Interviewer: The target is a type VI secretion system effector of the Hcp1 family: MAFDAFLKIDGIPGESLDDKFKDWIEILSYTHGATQATSATASSSGGASSERVNLSDFTVIKYVDKASPKAFESCCKGQHIKEVVLNLNRAGGDKLTYMTITLEEVVISSVTFLGNMPVAGETKEESDLPLEEIKFNFSRIKIAYTQQKRSDGAGGGKVAGGWDRSLNKVYS

The starting antibody Fv has heavy (HC) and light (LC) chains, each numbered sequentially: VH: EVQLQQSGAELVKPGASVKLSCTASGFNITYSDIHWVKQRPEQGLEWIGRILQIGDNVKYDPKFQGKATITADTSSNTAYLQLSSLTSEDTAVYYCARGQYFAYWGQGTTLTVSS VL: DIVLTQSQKFMSTSVGDRVSVTCKASQNIDTSLAWYQQKPGQSPKALIYSATSRYSGVPDRFTGSGSGTDFTLTISNVQSEDLAEYFCQQDYSLPETFGGGTKLEIK

Here is the predicted structure of the unmutated complex.
């Protein structure tokens, strides 16, 4: 199975055999978001918005692999992890990167095994390995987007943005 | 075969700047951590910083903030260390290294800062 | 900053002996410790990562042990080519730091 998303957790290797992402963790999906509360009645308060952004934990879904026992142990002991990197590639033979997300000063906040049980008459997926969900709490996040704009597929410019939760300010 | 080839020795005057290079072969620096390390006999090995180009992410030891600038050029597969406002304290051998545990090291570049 | 202390700056041994180089961290670094060998006039060479894991091509006589704050590099059946300086290094937190080194002399 070819994968378009690769995750590196410092100190917790995965099983990727990709020539660029060897020993990284192959990821099926991820979610992350930020929200800013706003006032519904600006005239009563003179303005809107909370002073502090609400960042959700970074969440990934993956098949169970050799990283799973170590991630579970890390979660249980609240282990400090210096860096977690998610790399997203476009579909295609070249595996060109379009986005890289870096989390810094990380703790694995949740590991949930999502066991699969066959239902009578239901066909199994070709992989019988169960899924798991891992959530990361982090102090800093940086998102780097690589623009793909030319017919030769050469990389365009990069645009980056980031946030430092502990200092409540832009991080670059 | 993975190799890191560093630029040749430099003799520079105090106050100047210098840019040291580290050219990779056998891998693409875009996807690898590239570290810079300073070595002096009395001070041992000192980590300067690291670049991960794909993430647009450069980190420095606070001691080298303002002194060192780490960049990379993916088209030439080369990482750079620029040192500014040179003093005699910058006289050292400088290494580049690849990977989380410095599995591969360049041969080192000797920098001498002398009047 | 995490300080790594290699308490013995010099060690002397003989071919065939067993020698242990120690490294003590100023705080818990789990297993985020590496060992390097530097022969005179050469760049460092990686021996051990993650406290206990040997790099490919490193002889079996080099073993790493420890976790937390106390780490040891053990060289069994010392050979004449093991004349070098040995450094520990942590990558648990930034800035990454090195031990002061231990020079191994072969009689």
């Amino acid at each position: 199975m070819a994968f378009d998303a690769f995750l590196k957790i410092d100190g917790i290797p995965g099983e990727s055999l990709d020539d660029k992402f060897k020993d990284w963790i192959e990821i099926l999906s991820y979610t992350h978001g930020a929200t800013q509360a706003t006032s519904a009645t600006a005239s009563s308060s003179g303005g809107a918005s909370s002073e502090r952004v609400n960042l959700s934990d970074f969440t990934v879904i993956k098949y169970v692999d050799k990283a799973s026992p170590k991630a579970f142990e890390s979660c249980c002991k609240g282990q400090h992890i210096k860096e977690v990197v998610l790399n997203l590639n476009r579909a295609g033979g070249d595996k060109l990167t379009y986005m890289t997300i870096t989390l810094e000063e990380v703790v694995i906040s949740s590991v949930t095994f999502l066991g699969n049980m066959p239902v009578a008459g239901e066909t199994k997926e070709e992989s019988d390995l169960p899924l798991e969900e891992i959530k990361f709490n982090f102090s800093r996040i940086k998102i780097a987007y690589t623009q793909q704009k030319r017919s030769d597929g050469a990389g365009g410019g990069k645009v980056a943005g980031g946030w430092d939760r502990s200092l409540n300010k832009v991080y670059s | 075969e993975v190799q890191l080839q560093q630029s040749g020795a430099e003799l520079v005057k105090p106050g100047a700047s210098v840019k040291l290079s580290c050219t990779a072969s056998g891998f693409n620096i875009t996807y690898s951590d590239i570290h810079w390390v300073k070595q002096r006999p009395e001070q041992g090995l000192e980590w300067i910083g690291r670049i991960l180009q794909i993430g647009d992410n450069v980190k420095y030891d606070p001691k080298f903030q303002g002194k060192a600038t780490i960049t990379a050029d993916t088209s030439s597969n080369t990482a750079y260390l620029q040192l500014s406002s040179l003093t005699s304290e910058d006289t050292a051998v400088y290494y580049c290294a690849r990977g989380q545990y410095f599995a591969y090291w360049g041969q080192g570049t000797t920098l001498t800062v002398s009047s | 900053d995490i300080v790594l202390t290699q308490s013995q700056k010099f060690m002397s041994t003989s071919v065939g002996d067993r020698v242990s180089v120690t490294c003590k961290a100023s705080q818990n670094i789990d297993t985020s410790l590496a060992w390097y060998q530097q022969k005179p006039g050469q760049s460092p060479k990686a021996l051990i990562y993650s406290a206990t894991s040997r790099y490919s091509g490193v002889p079996d006589r080099f073993t790493g042990s420890g976790s937390g704050t106390d780490f040891t590099l053990t060289i069994s059946n010392v050979q004449s080519e093991d004349l070098a300086e040995y450094f520990c290094q942590q990558d648990y937190s930034l800035p990454e730091t090195f031990g002061g080194g231990t020079k191994l002399e072969i009689k």

All structures and binding effects here are predictions from modelled interfaces, not measurements.

What happens with HC Arg50Lys + HC Ile54Tyr + LC Glu96Tyr?

Designer: The combination is predicted to diminish binding. In the parent sequence, HC Arg50 and LC Glu96 form salt bridges with target Glu83 and Lys82 respectively, while HC Ile54 rests against target Thr97. Tyrosine cannot supply glutamate's charge, which may matter, but the design has no reliable pose and no replacement can be singled out.

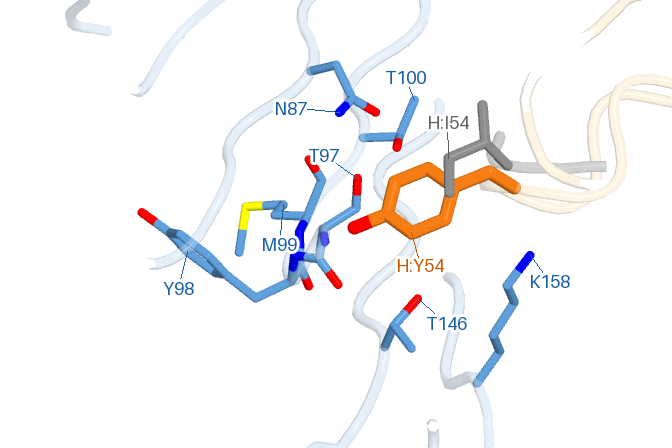
HC Ile54Tyr is overlaid on the parent pose near target Thr97 and Thr100, with the old side chain gray, the new one orange and target residues blue. These views use one predicted model apiece and draw its polar contacts as dashes; the text counts only contacts that most of the models share.

Interviewer: What about LC Ser93Asp?

Designer: That design is less likely to bind, by the model. Serine only grazes target His80 and Lys82, whereas aspartate brings a negative charge near target Glu105. Repulsion is a plausible cost in this setting.

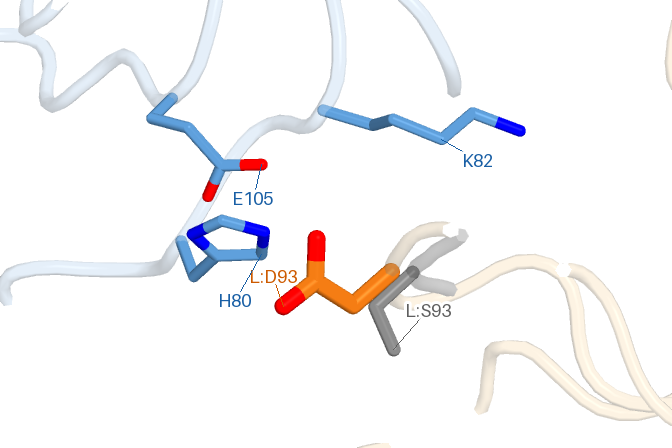
LC Ser93Asp is shown with target His80, Lys82 and Glu105.

Interviewer: And LC Tyr92Glu?

Designer: It is predicted to diminish binding sharply. The tyrosine lies against target His80, and with glutamate the antibody cannot be placed with confidence. Since this is a lone replacement, I infer that the histidine's loop suits a broad aromatic ring better than a flexible acid.

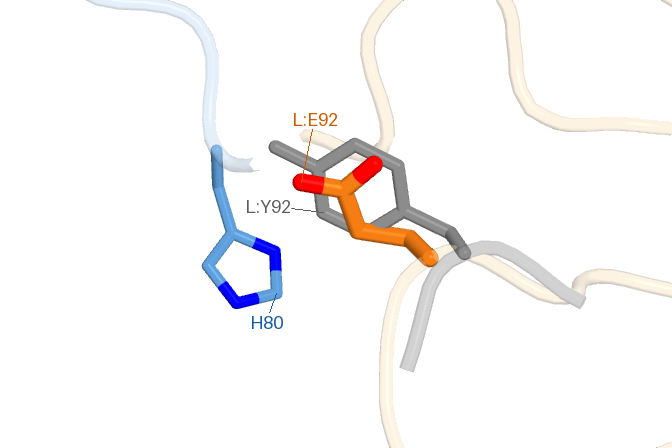
LC Tyr92Glu appears beside target His80.

Interviewer: How does HC Tyr31Glu + HC Asp33Asn + LC Ser93Thr fare?

Designer: Predicted binding is about unchanged, so the parent sequence stays. HC Tyr31 meets target Lys20 and Phe21; glutamate instead forms a salt bridge with that lysine and touches target Leu96. HC Asn33 gives up the salt bridge to target Lys8, while LC Thr93 gains a hydrogen bond to target Asp10. The pose shifts, and HC Asp56 switches from target Lys142 to Lys158. Gains and losses may cancel.

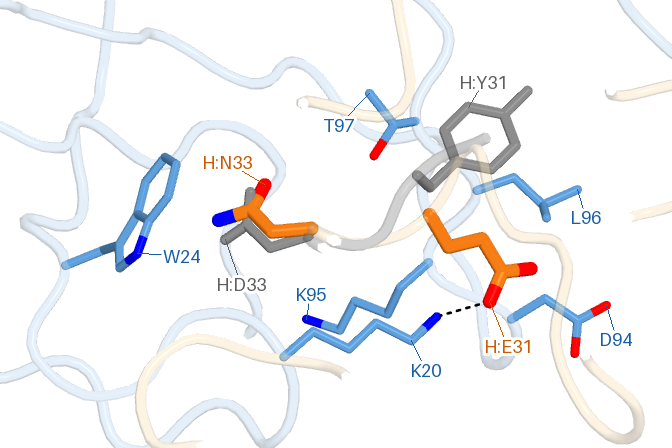
HC Tyr31Glu + HC Asp33Asn is shown near target Lys20, Trp24 and Leu96, with the old binder overlaid on the new pose.

Interviewer: What does HC Gln100Asp do?

Designer: It is predicted to boost binding and enters the parent sequence. Glutamine, in the third HC binding loop, merely brushes target Asp10 and Gly11. Aspartate forms a salt bridge with target Lys8, an attraction that seems to outweigh having the negative target Asp10 nearby.

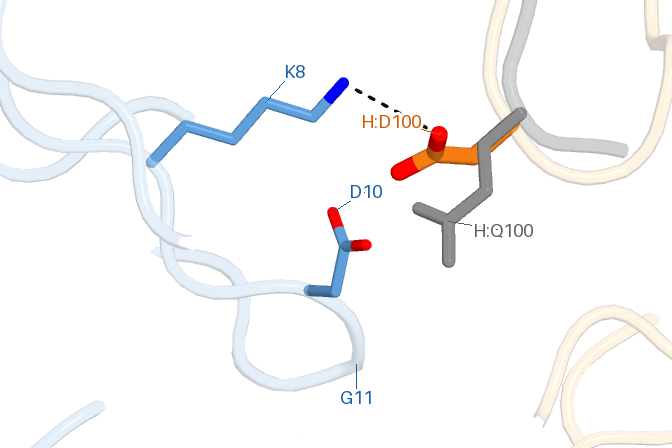
HC Gln100Asp is drawn with target Lys8, Asp10 and Gly11.

Interviewer: And HC Arg50Ser + HC Gln53Glu + HC Lys59Glu?

Designer: By the model, this design is far less likely to bind. In the parent sequence, HC Arg50 and Lys59 pair with target Glu83 and Glu104, and HC Gln53 hydrogen-bonds to target Lys158. No dependable pose emerges, but removing positive charges and adding negative ones opposite these acidic strand residues is probably unfavorable.

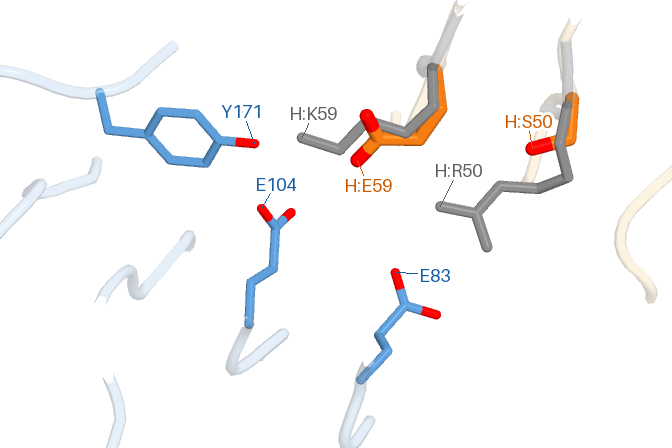
HC Lys59Glu + HC Arg50Ser is overlaid on the parent pose beside target Glu83, Glu104 and Tyr171.

Interviewer: What comes of HC Asn57Ser + LC Asp30Gln + LC Leu94Phe?

Designer: The model finds it about as likely to bind, and it is not kept. HC Ser57 loses asparagine's hydrogen bond to target Glu104, while the longer LC Gln30 reaches the backbone of target Gly78 and His80. LC Phe94 leans on target Lys82 as leucine does. Elsewhere, HC Leu52 loses contact with target Val85, so this looks like an even trade.

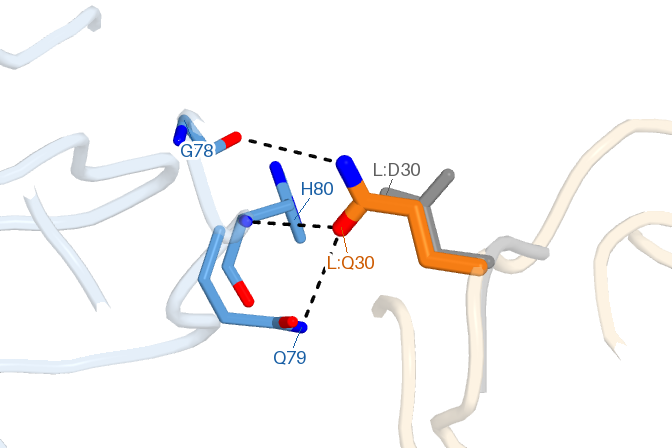
LC Asp30Gln is shown with target Gly78, Gln79 and His80, with the old binder overlaid on the new pose.

Interviewer: How about HC Asp56Ile + HC Asn57Arg + LC Tyr92Pro?

Designer: Together they are predicted to diminish binding greatly. The original residues provide a salt bridge to target Lys142, a hydrogen bond to target Glu104 and ring contact with target His80. The new contacts are uncertain, though isoleucine cannot form a salt bridge, and proline both removes the aromatic ring and constrains the backbone.

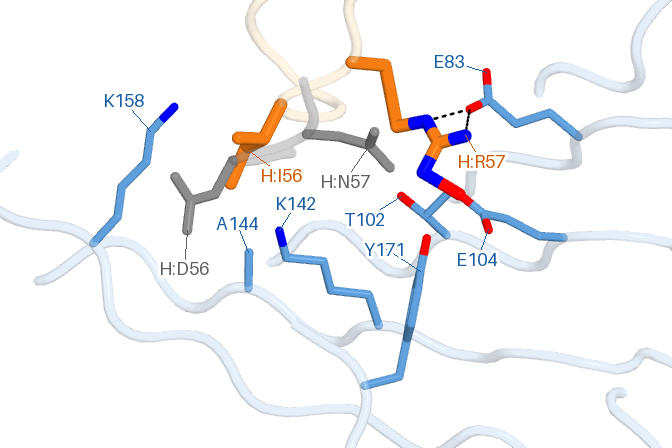
HC Asn57Arg + HC Asp56Ile appears among target Glu104, Lys142 and Lys158.

Interviewer: And HC Tyr31Phe + HC Arg50Met + LC Tyr92Gln?

Designer: This design is much less likely to bind, by the model, and has no trustworthy pose. Phenylalanine keeps a ring that could meet target Lys20 and Phe21, but methionine lacks the charge for target Glu83, and glutamine lacks the ring for target His80. The blame cannot be divided among them.

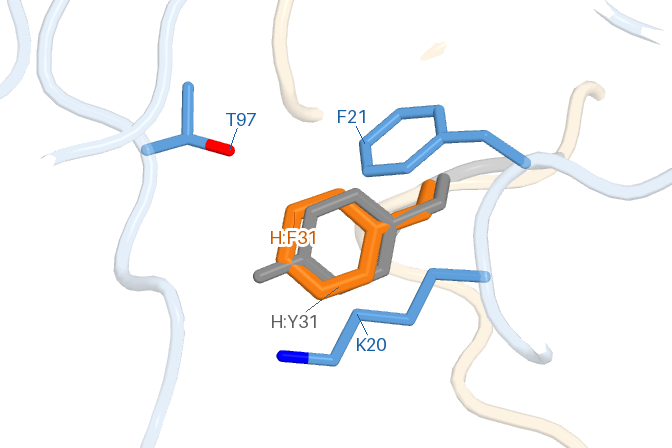
HC Tyr31Phe is overlaid on the parent pose near target Lys20, Phe21 and Thr97.

Interviewer: What does HC Tyr31Arg do alone?

Designer: It is predicted to diminish binding severely. Tyrosine nestles against target Lys20 and Phe21, while the arginine design cannot be positioned reliably. A positive charge near that lysine may be the problem, which would fit glutamate being tolerated here in an earlier combination.

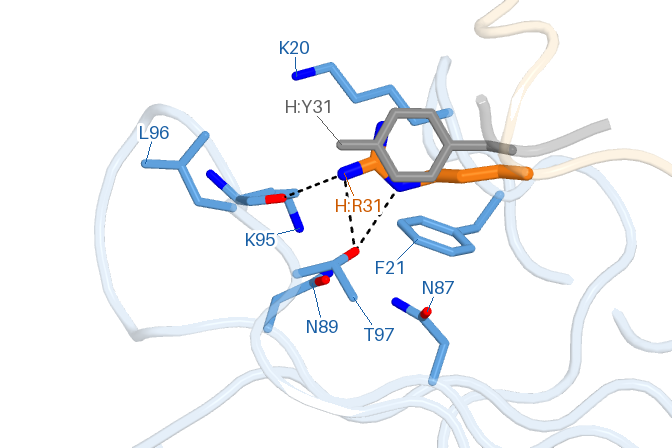
HC Tyr31Arg is drawn with target Lys20, Phe21 and Lys95.

Interviewer: What about HC Tyr31Phe + HC Asp33Asn + HC Lys59Arg?

Designer: The model makes binding far less likely. HC Arg59 preserves the salt bridge to target Glu104, but HC Phe31 leaves target Lys20 and Phe21, and HC Asn33 loses the bridge to target Lys8. Those losses may explain it, although HC Asp33Asn also appears in an earlier neutral design.

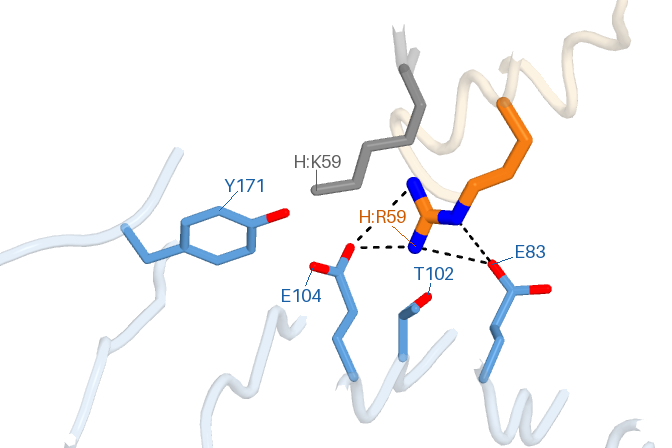
HC Lys59Arg is shown near target Glu104 and Tyr171.

Interviewer: How does HC Gly55Ala + LC Ser53Asn + LC Leu94Phe turn out?

Designer: It is predicted to boost binding, and all three carry forward. HC Ala55 adds only a faint touch on target Thr102, LC Asn53 has no consistent target partner, and LC Phe94 stays against target Lys82. Meanwhile, HC Asn57 moves its hydrogen bond from target Glu104 to Glu83, and HC Asp56 loses its salt bridge. These contacts do not explain the gain.

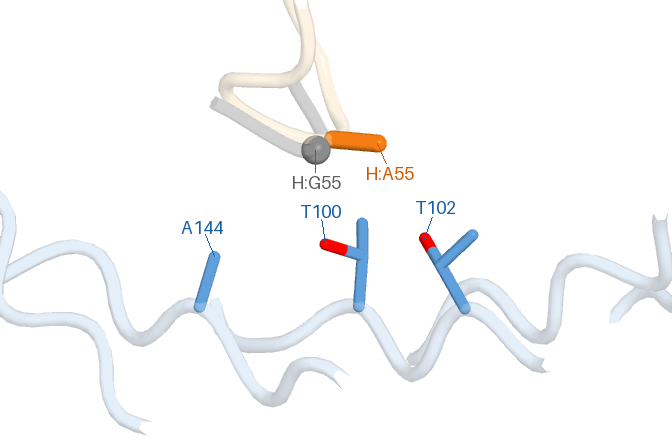
HC Gly55Ala appears with target Thr100, Thr102 and Ala144.

Interviewer: And HC Tyr31Arg on this new parent sequence?

Designer: Again the design is far less likely to bind, by the model. Arginine abandons tyrosine's contacts with target Lys20 and Phe21, hydrogen-bonds to the backbone of target Asp19 and sits near target Lys22. The pose shifts, pulling HC Leu52 and Ile54 off target Val85 and Thr97. This lysine-bearing stretch seems a poor match for positive charge.

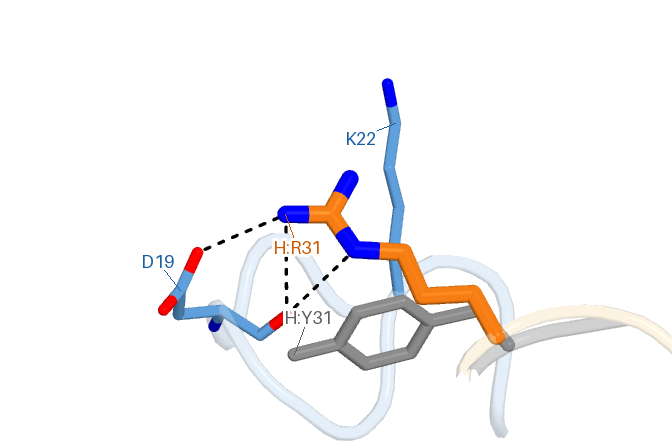
HC Tyr31Arg is shown near target Asp19 and Lys22, with the old binder overlaid on the new pose.

Interviewer: What happens with HC Leu52Phe + HC Ala55Lys + LC Tyr92Gln?

Designer: That set is predicted to diminish binding strongly, leaving no credible pose. It enlarges the side chain facing target Val85, puts a positive charge at a position near target Lys142 and removes the ring beside target His80. Any of these could contribute.

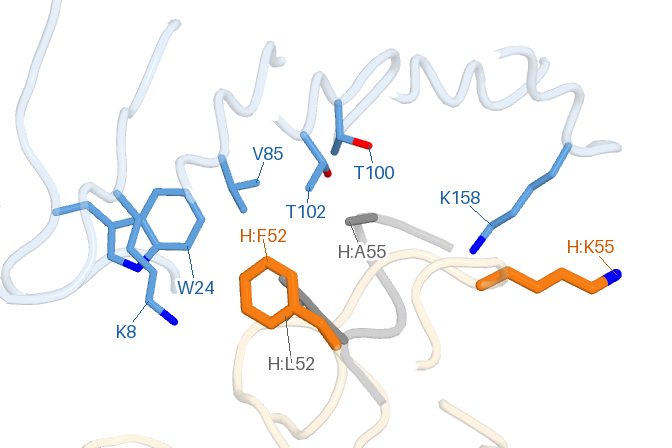
HC Ala55Lys + HC Leu52Phe is overlaid on the parent pose near target Val85, Thr100 and Thr102.

Interviewer: And HC Ile54Val + LC Asp30Glu + LC Phe94Tyr?

Designer: Predicted binding holds roughly level, so the parent sequence stands. The smaller HC Val54 keeps contact with target Thr97 but not Thr100. LC Glu30 reaches the backbone of target His80, and the hydroxyl-bearing LC Tyr94 hydrogen-bonds to target Glu83. Extra hydrogen bonds need not bring a net gain, perhaps because they replace bonds to water.

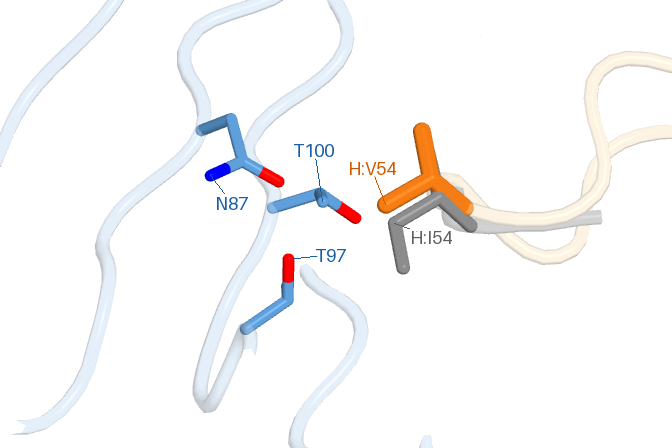
HC Ile54Val is drawn with target Asn87, Thr97 and Thr100.

Interviewer: What about HC Asn57Thr + HC Tyr101Arg + LC Ser93Asp?

Designer: This design is more likely to bind, by the model, and becomes the parent sequence. HC Thr57 trades a hydrogen bond to target Glu83 for close contact with target Thr102, while HC Arg101 has no lasting contact where tyrosine skims target Gly11. LC Asp93 now hydrogen-bonds to target His80, though it is still near target Glu105, and HC Asp56 regains its bridge to target Lys142. Since LC Ser93Asp alone is unfavorable in the starting sequence, either its surroundings change its effect or the other replacements outweigh it.

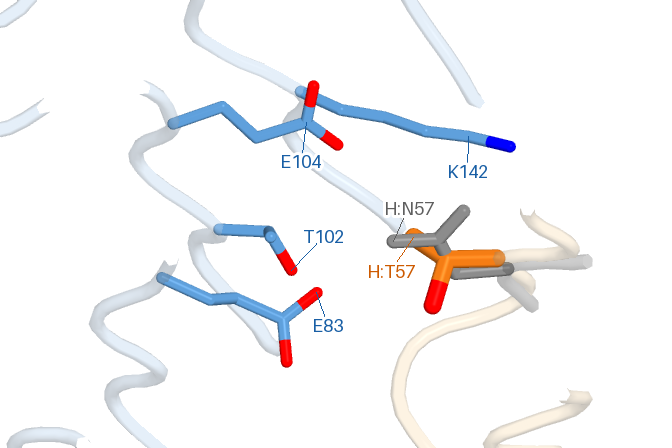
HC Asn57Thr is shown with target Glu83, Thr102, Glu104 and Lys142.

Interviewer: Which design is best overall?

Designer: That one, which by the model is far more likely to bind than the start. It carries HC Gly55Ala + HC Asn57Thr + HC Gln100Asp + HC Tyr101Arg + LC Ser53Asn + LC Ser93Asp + LC Leu94Phe.

Its sequence is: VH: EVQLQQSGAELVKPGASVKLSCTASGFNITYSDIHWVKQRPEQGLEWIGRILQIADTVKYDPKFQGKATITADTSSNTAYLQLSSLTSEDTAVYYCARGDRFAYWGQGTTLTVSS VL: DIVLTQSQKFMSTSVGDRVSVTCKASQNIDTSLAWYQQKPGQSPKALIYSATNRYSGVPDRFTGSGSGTDFTLTISNVQSEDLAEYFCQQDYDFPETFGGGTKLEIK

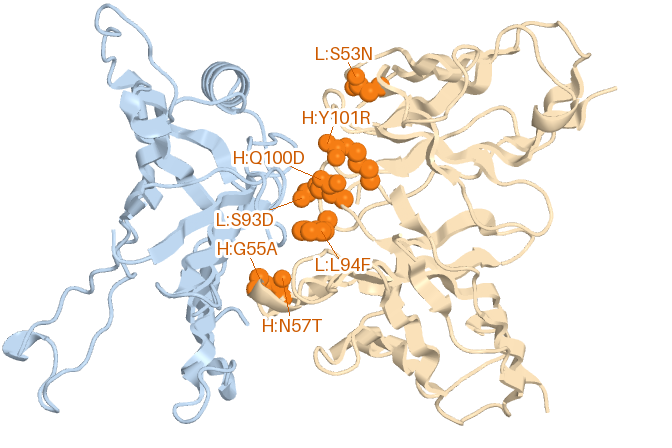
The whole final complex shows the target in pale blue, the binder in pale orange and side chains that differ from the start as orange spheres.

Interviewer: What does this target want from a binder?

Designer: The predictions favor matched charges together with aromatic contacts. Positive HC Arg50 and Lys59 meet target Glu83 and Glu104. Negative HC Asp33, HC Asp56 and LC Glu96 meet target Lys8, Lys142 and Lys82 respectively. Aspartate at HC 100 is the only replacement predicted to help on its own, although its bridge to target Lys8 is absent from the final interface.

Tyrosine is favored at LC 92, against target His80, and at HC 31, against target Lys20 and Phe21. HC Ile54, HC Thr57 and LC Phe94 supply nonpolar surface for target Thr97, Thr102 and Lys82, though their separate contributions are unresolved.

The predictions argue against arginine at HC 31 and against replacing LC Tyr92. Every design lacking HC Arg50 also fares worse, though always alongside other replacements. They favor keeping these anchors and adjusting the residues around them.